Designing a minibinder against a DUF4158 domain-containing protein

The target was a DUF4158 domain-containing protein from Alphaproteobacteria.

Target sequence: MDGRISAEDLAGAWSLSFSDIEFVSTKPLVARVGIAVQLKFFAAHGFFAEAADGVPDDAIGYVVEQLGGGDLAGYDFAGRSGRRHRSEILRYLGFRRIKPADREALAAWISAELCPSGMMVGAMIDRVFLWCRDGKIFAQSRKELERLSRSERQRFLDVYLGRVVDRLHPEA

Starting binder sequence: PTKEEVKEFAEELLEVALEEVKEDKDFDYSDDGIVMVPFEYWEEKLGIDPIEEWNKYSDDNEDYLLKLLKEGIEEYLNQ

Predicted starting complex, target first:
Amino acid sequence: MDGRISAEDLAGAWSLSFSDIEFVSTKPLVARVGIAVQLKFFAAHGFFAEAADGVPDDAIGYVVEQLGGGDLAGYDFAGRSGRRHRSEILRYLGFRRIKPADREALAAWISAELCPSGMMVGAMIDRVFLWCRDGKIFAQSRKELERLSRSERQRFLDVYLGRVVDRLHPEA
Amino acid sequence: PTKEEVKEFAEELLEVALEEVKEDKDFDYSDDGIVMVPFEYWEEKLGIDPIEEWNKYSDDNEDYLLKLLKEGIEEYLNQ
Repeated sequence: MDGRISAEDLAGAWSLSFSDIEFVSTKPLVARVGIAVQLKFFAAHGFFAEAADGVPDDAIGYVVEQLGGGDLAGYDFAGRSGRRHRSEILRYLGFRRIKPADREALAAWISAELCPSGMMVGAMIDRVFLWCRDGKIFAQSRKELERLSRSERQRFLDVYLGRVVDRLHPEA
Repeated sequence: PTKEEVKEFAEELLEVALEEVKEDKDFDYSDDGIVMVPFEYWEEKLGIDPIEEWNKYSDDNEDYLLKLLKEGIEEYLNQ
């Protein structure tokens, strides 16, 4: 069960398109599996994997099969090569940096779509990364997204509590 | 590229980055954020592949480029 993914989930998240294979094939052979894994991981999550242990084994195997060989051993997730690959992936996918207007739209979305569910901030952050991904926005700072989410959640709760107090203390 | 050319490249990118910082006090100048600075500007204005241009200068100079850009942005933010 651990590290296992259904055939539908593998195909849905870890299939390399013809364009993906062309992109990856321009890169050094030893790095292709790592680049392809990071490409699909980012496309699915809106952030990059920090290490191999964050990637399901079945997904690694499926990527290796599609590339016709290789492995993830010794891939430089945290170093200079890994940083260069992340840049190249972002450019390939057409992502841009987050800007003030994006943060305003995100805050409005959090207030309208997430806060009413009573969702914990930790779960909200996963949803925020997907929102950014869907908008092709690279949301670099997890700490800033957490701060924004907490702020919007608190504002939502304050409005709710204000309505409850008003119902208990009507002034006439 | 010579050290002088690398420095000129970094100064040009810093000018572009500082225009962004003027509009965004929460600008992300982490290493990954900095390398994205030229994407829209260089591609739109000059028709240059911004990744290829970055790689041309950064191959042997990345730590130096990142340091110059980060320090320039931090200096601006602290004035």

Nothing here was measured experimentally; all structures and binding effects are computational predictions.

The first variant combined D60L and E62N in the binder's fourth helix, and our model suggested that the pair severely hindered recognition of the target. E62 had formed salt bridges with the target's R80 and R83, while D60 only grazed R80. With both acids gone, the binder could not be placed reliably. Removing negative charge beside these arginines was a plausible cause, though neither swap could be blamed alone.

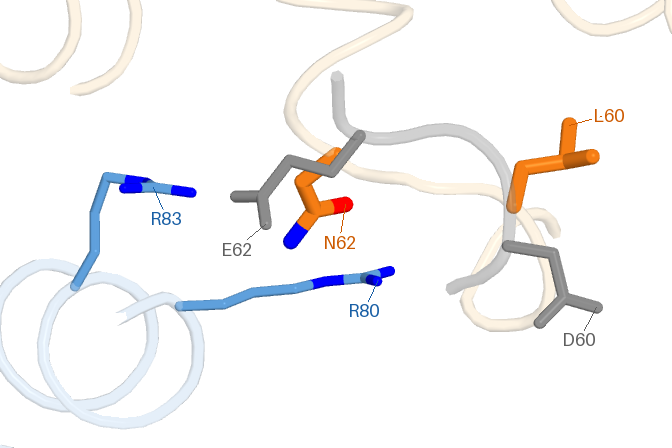
D60L and E62N overlaid on the earlier pose, with old side chains in gray, new ones in orange and target R80 and R83 in blue. Only one of the repeated predictions is pictured each time, with dashes for its possible hydrogen bonds; the description keeps to bonds found in a majority of the models.

For D26L with E43D, the predicted effect on binding was strongly unfavorable. In the starting design, the backbone of loop residue D26 hydrogen-bonded to target R103, and E43 in helix 2 paired with target R91. The variant had no dependable pose. Aspartate keeps the charge with less reach, so it may have fallen short of R91, but the leucine could also have disturbed the loop.

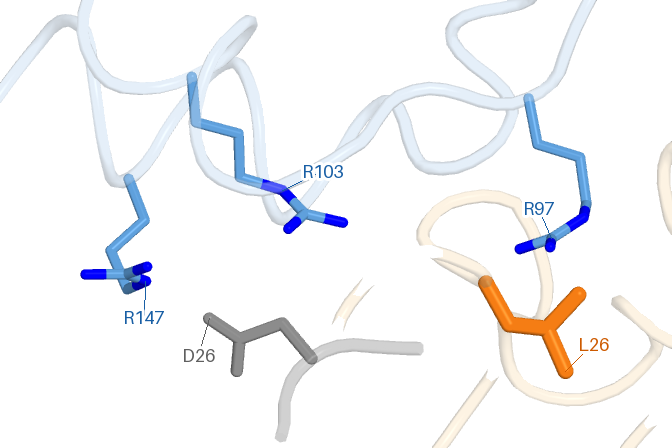
D26L overlaid on the earlier pose, near target R97, R103 and R147.

The binder was next altered by E40L and S58G, and its modelled grip loosened greatly. E40 in helix 2 had made a salt bridge with target K99, and the backbone of loop residue S58 had hydrogen-bonded to target R80. No convincing arrangement emerged. Leucine cannot replace an ion pair, and glycine may have made the loop too flexible.

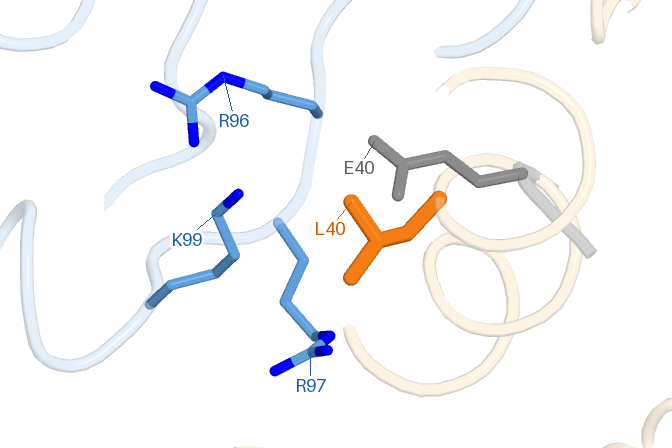
E40L beside target R96, R97 and K99.

Applied to the starting design, still the current lead, D32E disfavored predicted binding. The longer acid in helix 2 kept its salt bridge to target R86 and its contact with F138, and also reached L90. Other salt bridges appeared, but binder F39 and I51 lost their respective contacts with target R91 and S87. The extra methylene may have nudged the binder out of its fit.

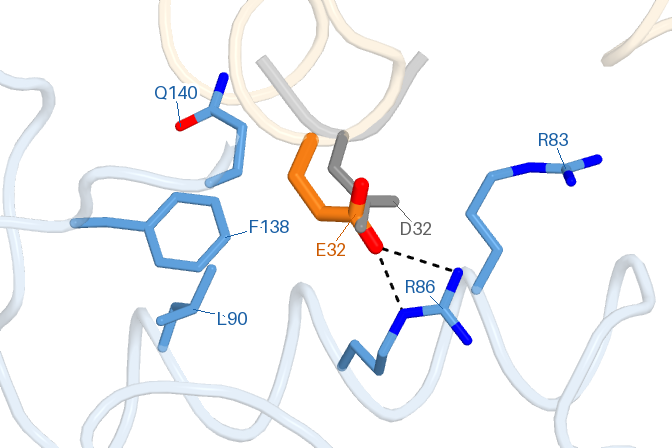
D32E among target R83, R86, L90, F138 and Q140.

The variant carrying both D32E and E40L was predicted to perform far worse than the current lead. Its position on the target was unresolved. Since D32E alone had retained a pose, the further damage pointed to E40L, probably because it removed an acid facing the target's basic R97 and K99.

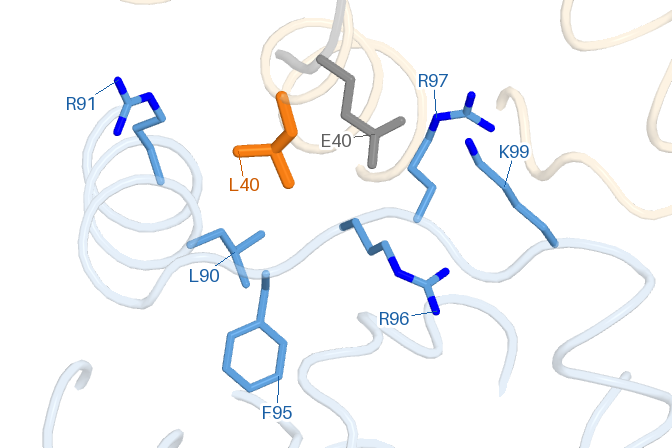
E40L overlaid on the earlier pose, with target residues including R96, R97 and K99.

Against the current lead, the variant with F27Y and M36I lost on computed affinity. Loop residue F27 had rested against target R97, while M36 in helix 2 lay among target L90, R96, R97 and F138. There was no trustworthy new pose to inspect. A branched isoleucine might fit that site less well than flexible methionine, although the tyrosine's added hydroxyl could also have mattered.

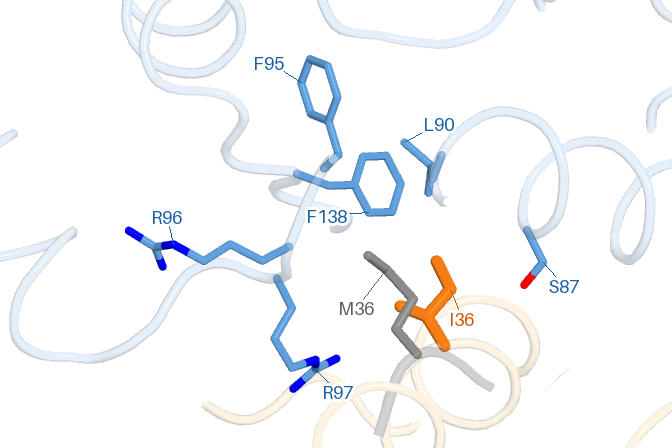
M36I with target residues including L90, R96, R97 and F138.

Our model suggested that E40Y hindered recognition. The tyrosine lay against target K99 where the glutamate had made a salt bridge. Binder D32 also lost contact with target F138, although binder D24 gained a bridge to target R97. As a single swap, this was cleaner evidence that position 40 benefited from an acid.

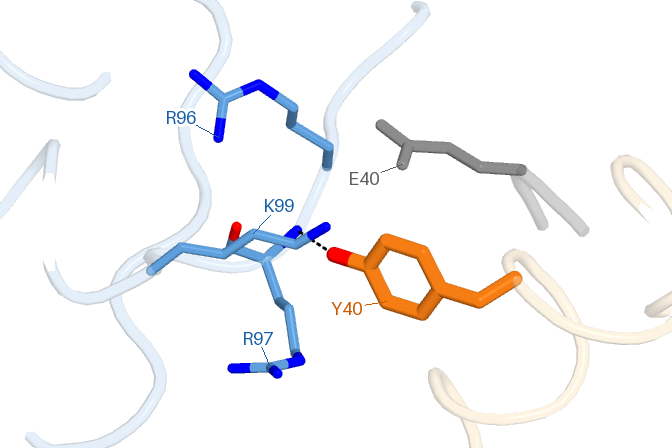
E40Y beside target R96, R97 and K99.

The computed effect of E20I with N55T was unfavorable for binding. In helix 1, E20 had bridged to target R97 and K99, whereas isoleucine merely leaned on R97. In helix 3, N55 had hydrogen-bonded to target R84, which threonine scarcely reached. Either lost polar interaction could have accounted for the decline.

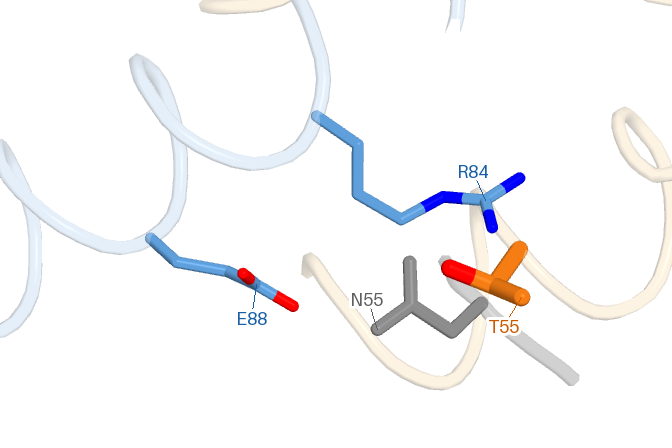
N55T near target R84 and E88.

With E20W and S30L, the binder's predicted grip became much looser. E20 again lost the charge that paired with target R97 and K99, while loop residue S30 had only brushed target Q140. The variant could not be positioned with confidence, so lost charge and added bulk both remained possible explanations.

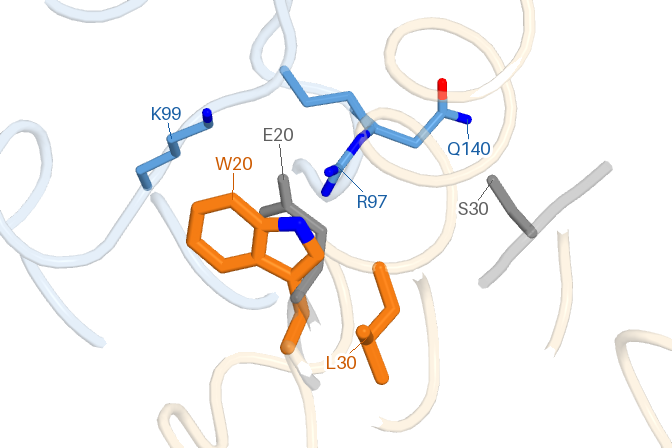
E20W and S30L overlaid on the earlier pose, near target R97, K99 and Q140.

Applied to the starting design, Y64L favored binding in the prediction. Neither tyrosine nor leucine at this helix 4 position made a persistent contact with the target, so direct contacts did not explain the gain. A change in the binder's own packing was one possibility. Y64L was carried forward in the current lead.

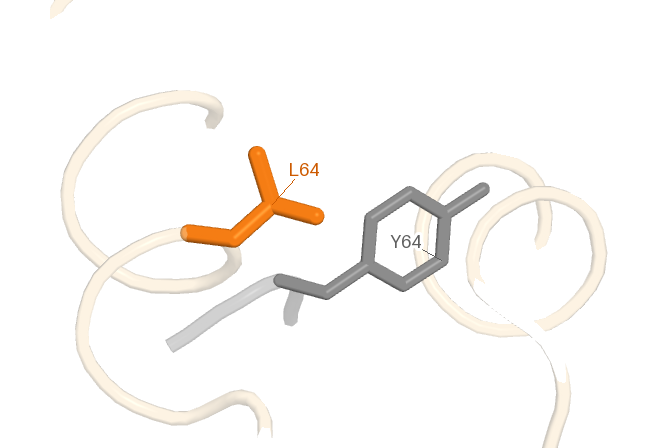
Y64L, with no target residue close enough to be drawn.

The F39I variant was modelled as performing worse than the current lead. The phenylalanine in helix 2 had lain against target L90 and R91, but isoleucine made only glancing contact with S87 and R91. Nearby, binder M36 lost target F138 and binder V37 lost target R97. The ring probably supplied reach and a broad face against the arginine, and new contacts between binder E40 and R97 did not compensate.

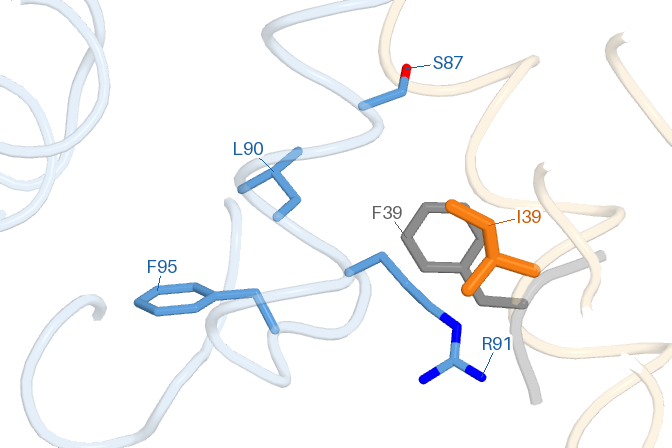
F39I facing target S87, L90, R91 and F95.

The variant with V35I and E62I won on predicted affinity by a wide margin. In helix 2, V35 had hardly reached target R83 and S87, and the larger isoleucine settled against both. I62 gave up the salt bridge to R83 and only skimmed the target. Elsewhere, binder E40 gained a salt bridge to target R97, and binder W54 a hydrogen bond to target S87. Better filling at position 35 was a reasonable explanation, but the swaps were not separated. Evidently an acid at 62 was dispensable in this setting. Both swaps joined Y64L in the current lead.

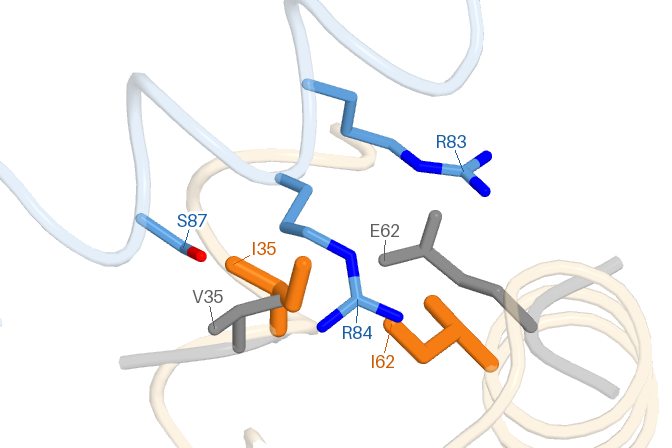
V35I and E62I near target R83, R84 and S87, with the old binder overlaid on the new pose.

Our model suggested that D26E with E43L greatly hindered recognition. E26 made salt bridges with target R103 and R147 and sat near the like-charged E144, but lacked the backbone hydrogen bonds that D26 had made to target R103 and Q140. L43 lost the bridge to target R91 and found no lasting contact. The pose shifted, and binder D32 parted from target R86. Positions 26 and 43 had again changed together, so either could have been holding the binder in register.

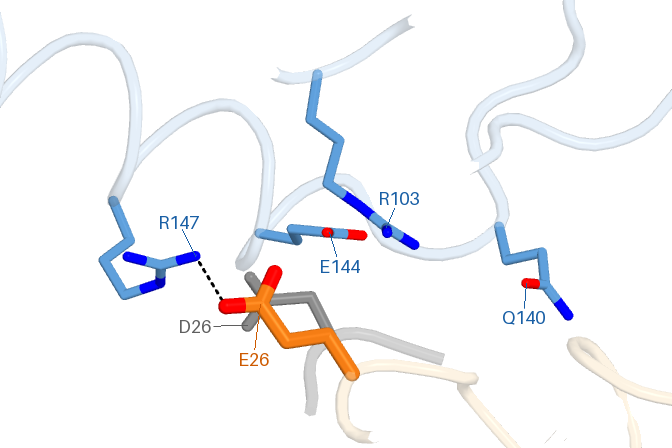
D26E among target R103, Q140, E144 and R147.

For G33I with P38V, both in helix 2, the predicted effect on binding was favorable. Glycine had offered almost nothing to target R97 and F138, whereas isoleucine rested against both. Position 38 had no steady target contact before or after. The added nonpolar surface may have helped, as may replacing glycine and proline, which both tend to destabilize helices. The pair was carried into the current lead, despite lost hydrogen bonds to target Q140 and S87 and lost contact between binder I35 and S87.

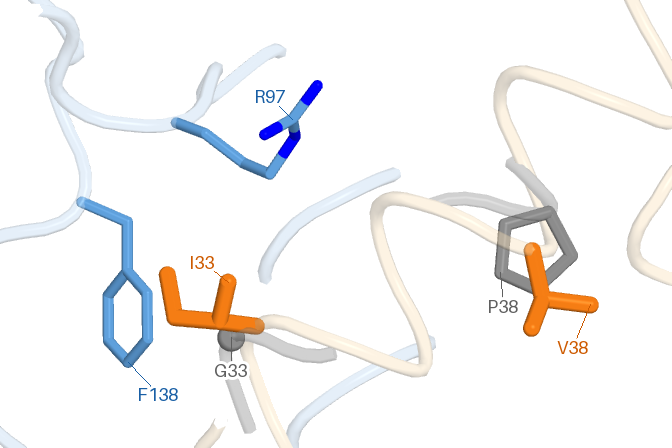
G33I and P38V with target R97 and F138.

The binder was then altered by V37Q and P50R, and its computed grip loosened. Q37 in helix 2 still touched target R97, and R50 in helix 3 still touched target R91, so the contacts offered little explanation. An arginine beside another arginine may have been repulsive, or glutamine may have been a poorer packing partner than valine.

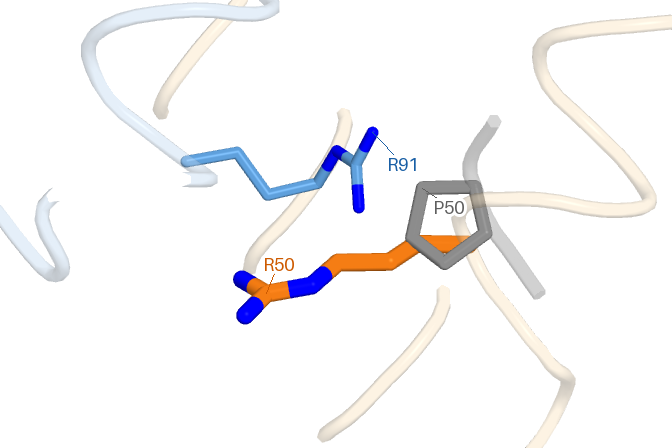
P50R beside target R91.

Applied to the current lead, I35D disfavored modelled binding. Aspartate kept the contact with target R83 and even added a salt bridge to it. However, binder D26 lost its backbone hydrogen bond to target R103, and binder I51 exchanged target R91 for E88. The new ion pair may not have repaid the cost of stripping water from a carboxylate at a site suited to a nonpolar side chain.

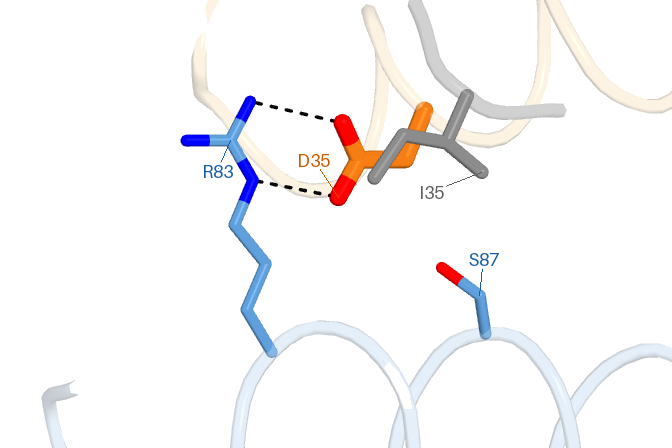
I35D beside target R83 and S87.

The variant with D24T and V37T was predicted to perform worse than the current lead. In the loop, T24 stayed against target P100 but lost the salt bridge to R103, and neighboring binder D26 also let go of that arginine. T37 kept its contact with target R97 and added a hydrogen bond. Release of the loop from R103 seemed the likelier cost, though neither swap was tried alone.

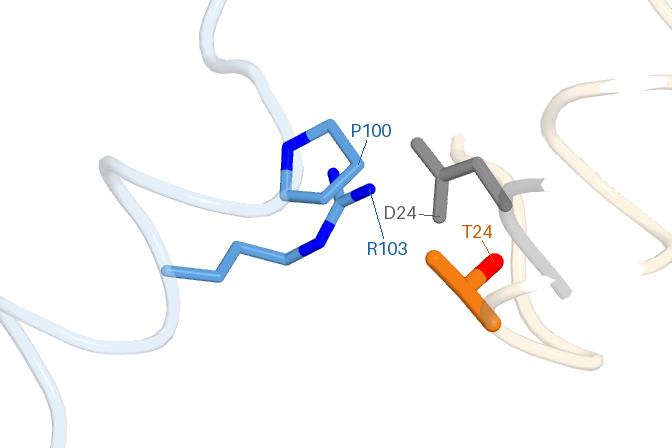
D24T near target P100 and R103.

Against the current lead, the variant with D24E and F39V lost on predicted affinity. E24 preserved the contact with target P100 and the bridge to R103. V39 still touched target R91 but no longer S87. Binder I51 lost R91, and binder W54 and Y57 lost their backbone hydrogen bonds to target R84. The result agreed with F39I in suggesting that the ring mattered, although the longer acid could have contributed.

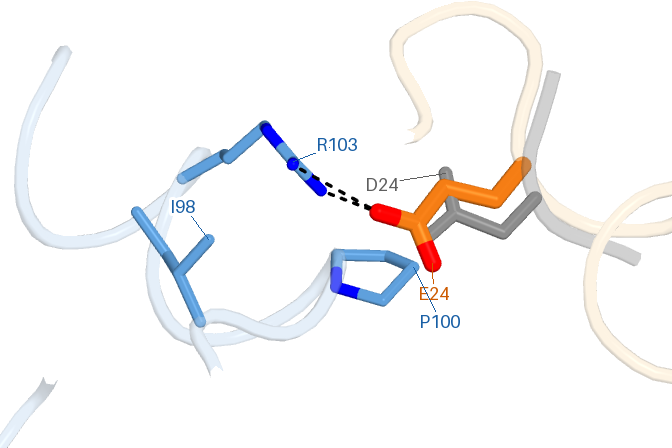
D24E near target I98, P100 and R103.

The best design overall carried G33I, V35I, P38V, E62I and Y64L. It was predicted to bind far better than the starting design, with a confidently modelled interface.

Final binder sequence: PTKEEVKEFAEELLEVALEEVKEDKDFDYSDDIIIMVVFEYWEEKLGIDPIEEWNKYSDDNIDLLLKLLKEGIEEYLNQ

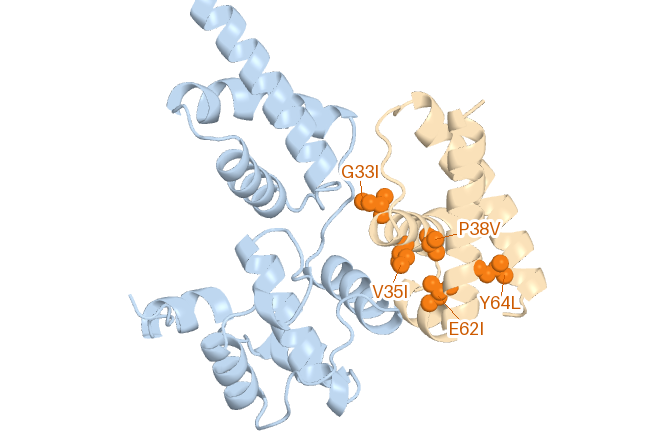
The final complex, with the target in pale blue, the binder in pale orange and side chains that differ from the start as orange spheres.

The predictions favored a binder that met this arginine-rich surface with well-placed acids. In the final design, binder E20 and E40 paired with target R97, D24 with target R103, D31 with target R83, D32 with target R86, and E43 with target R91. Binder D59, D60 and D63 served the target's R80, R83 and R84 cluster, while the backbones of binder D26, W54 and Y57 supplied hydrogen bonds. Single swaps supported aspartate over glutamate at 32 and glutamate over tyrosine at 40.

Between those acids, the predictions favored nonpolar packing from helix 2: I33 and M36 against target R97 and F138, V37 against R97, I35 against target R83, and an aromatic F39 against target R91. Leucine at binder position 64 helped without steady target contact, and V38 and I62 were at least compatible with improvement. The changes to avoid were replacing the ring at 39 with a smaller branched side chain, putting an acid at 35 and, on the evidence of paired swaps, removing the acids at 20 and 24 or disturbing 26 and 43 together. An extra salt bridge was no guarantee of better predicted binding when the surrounding fit suffered.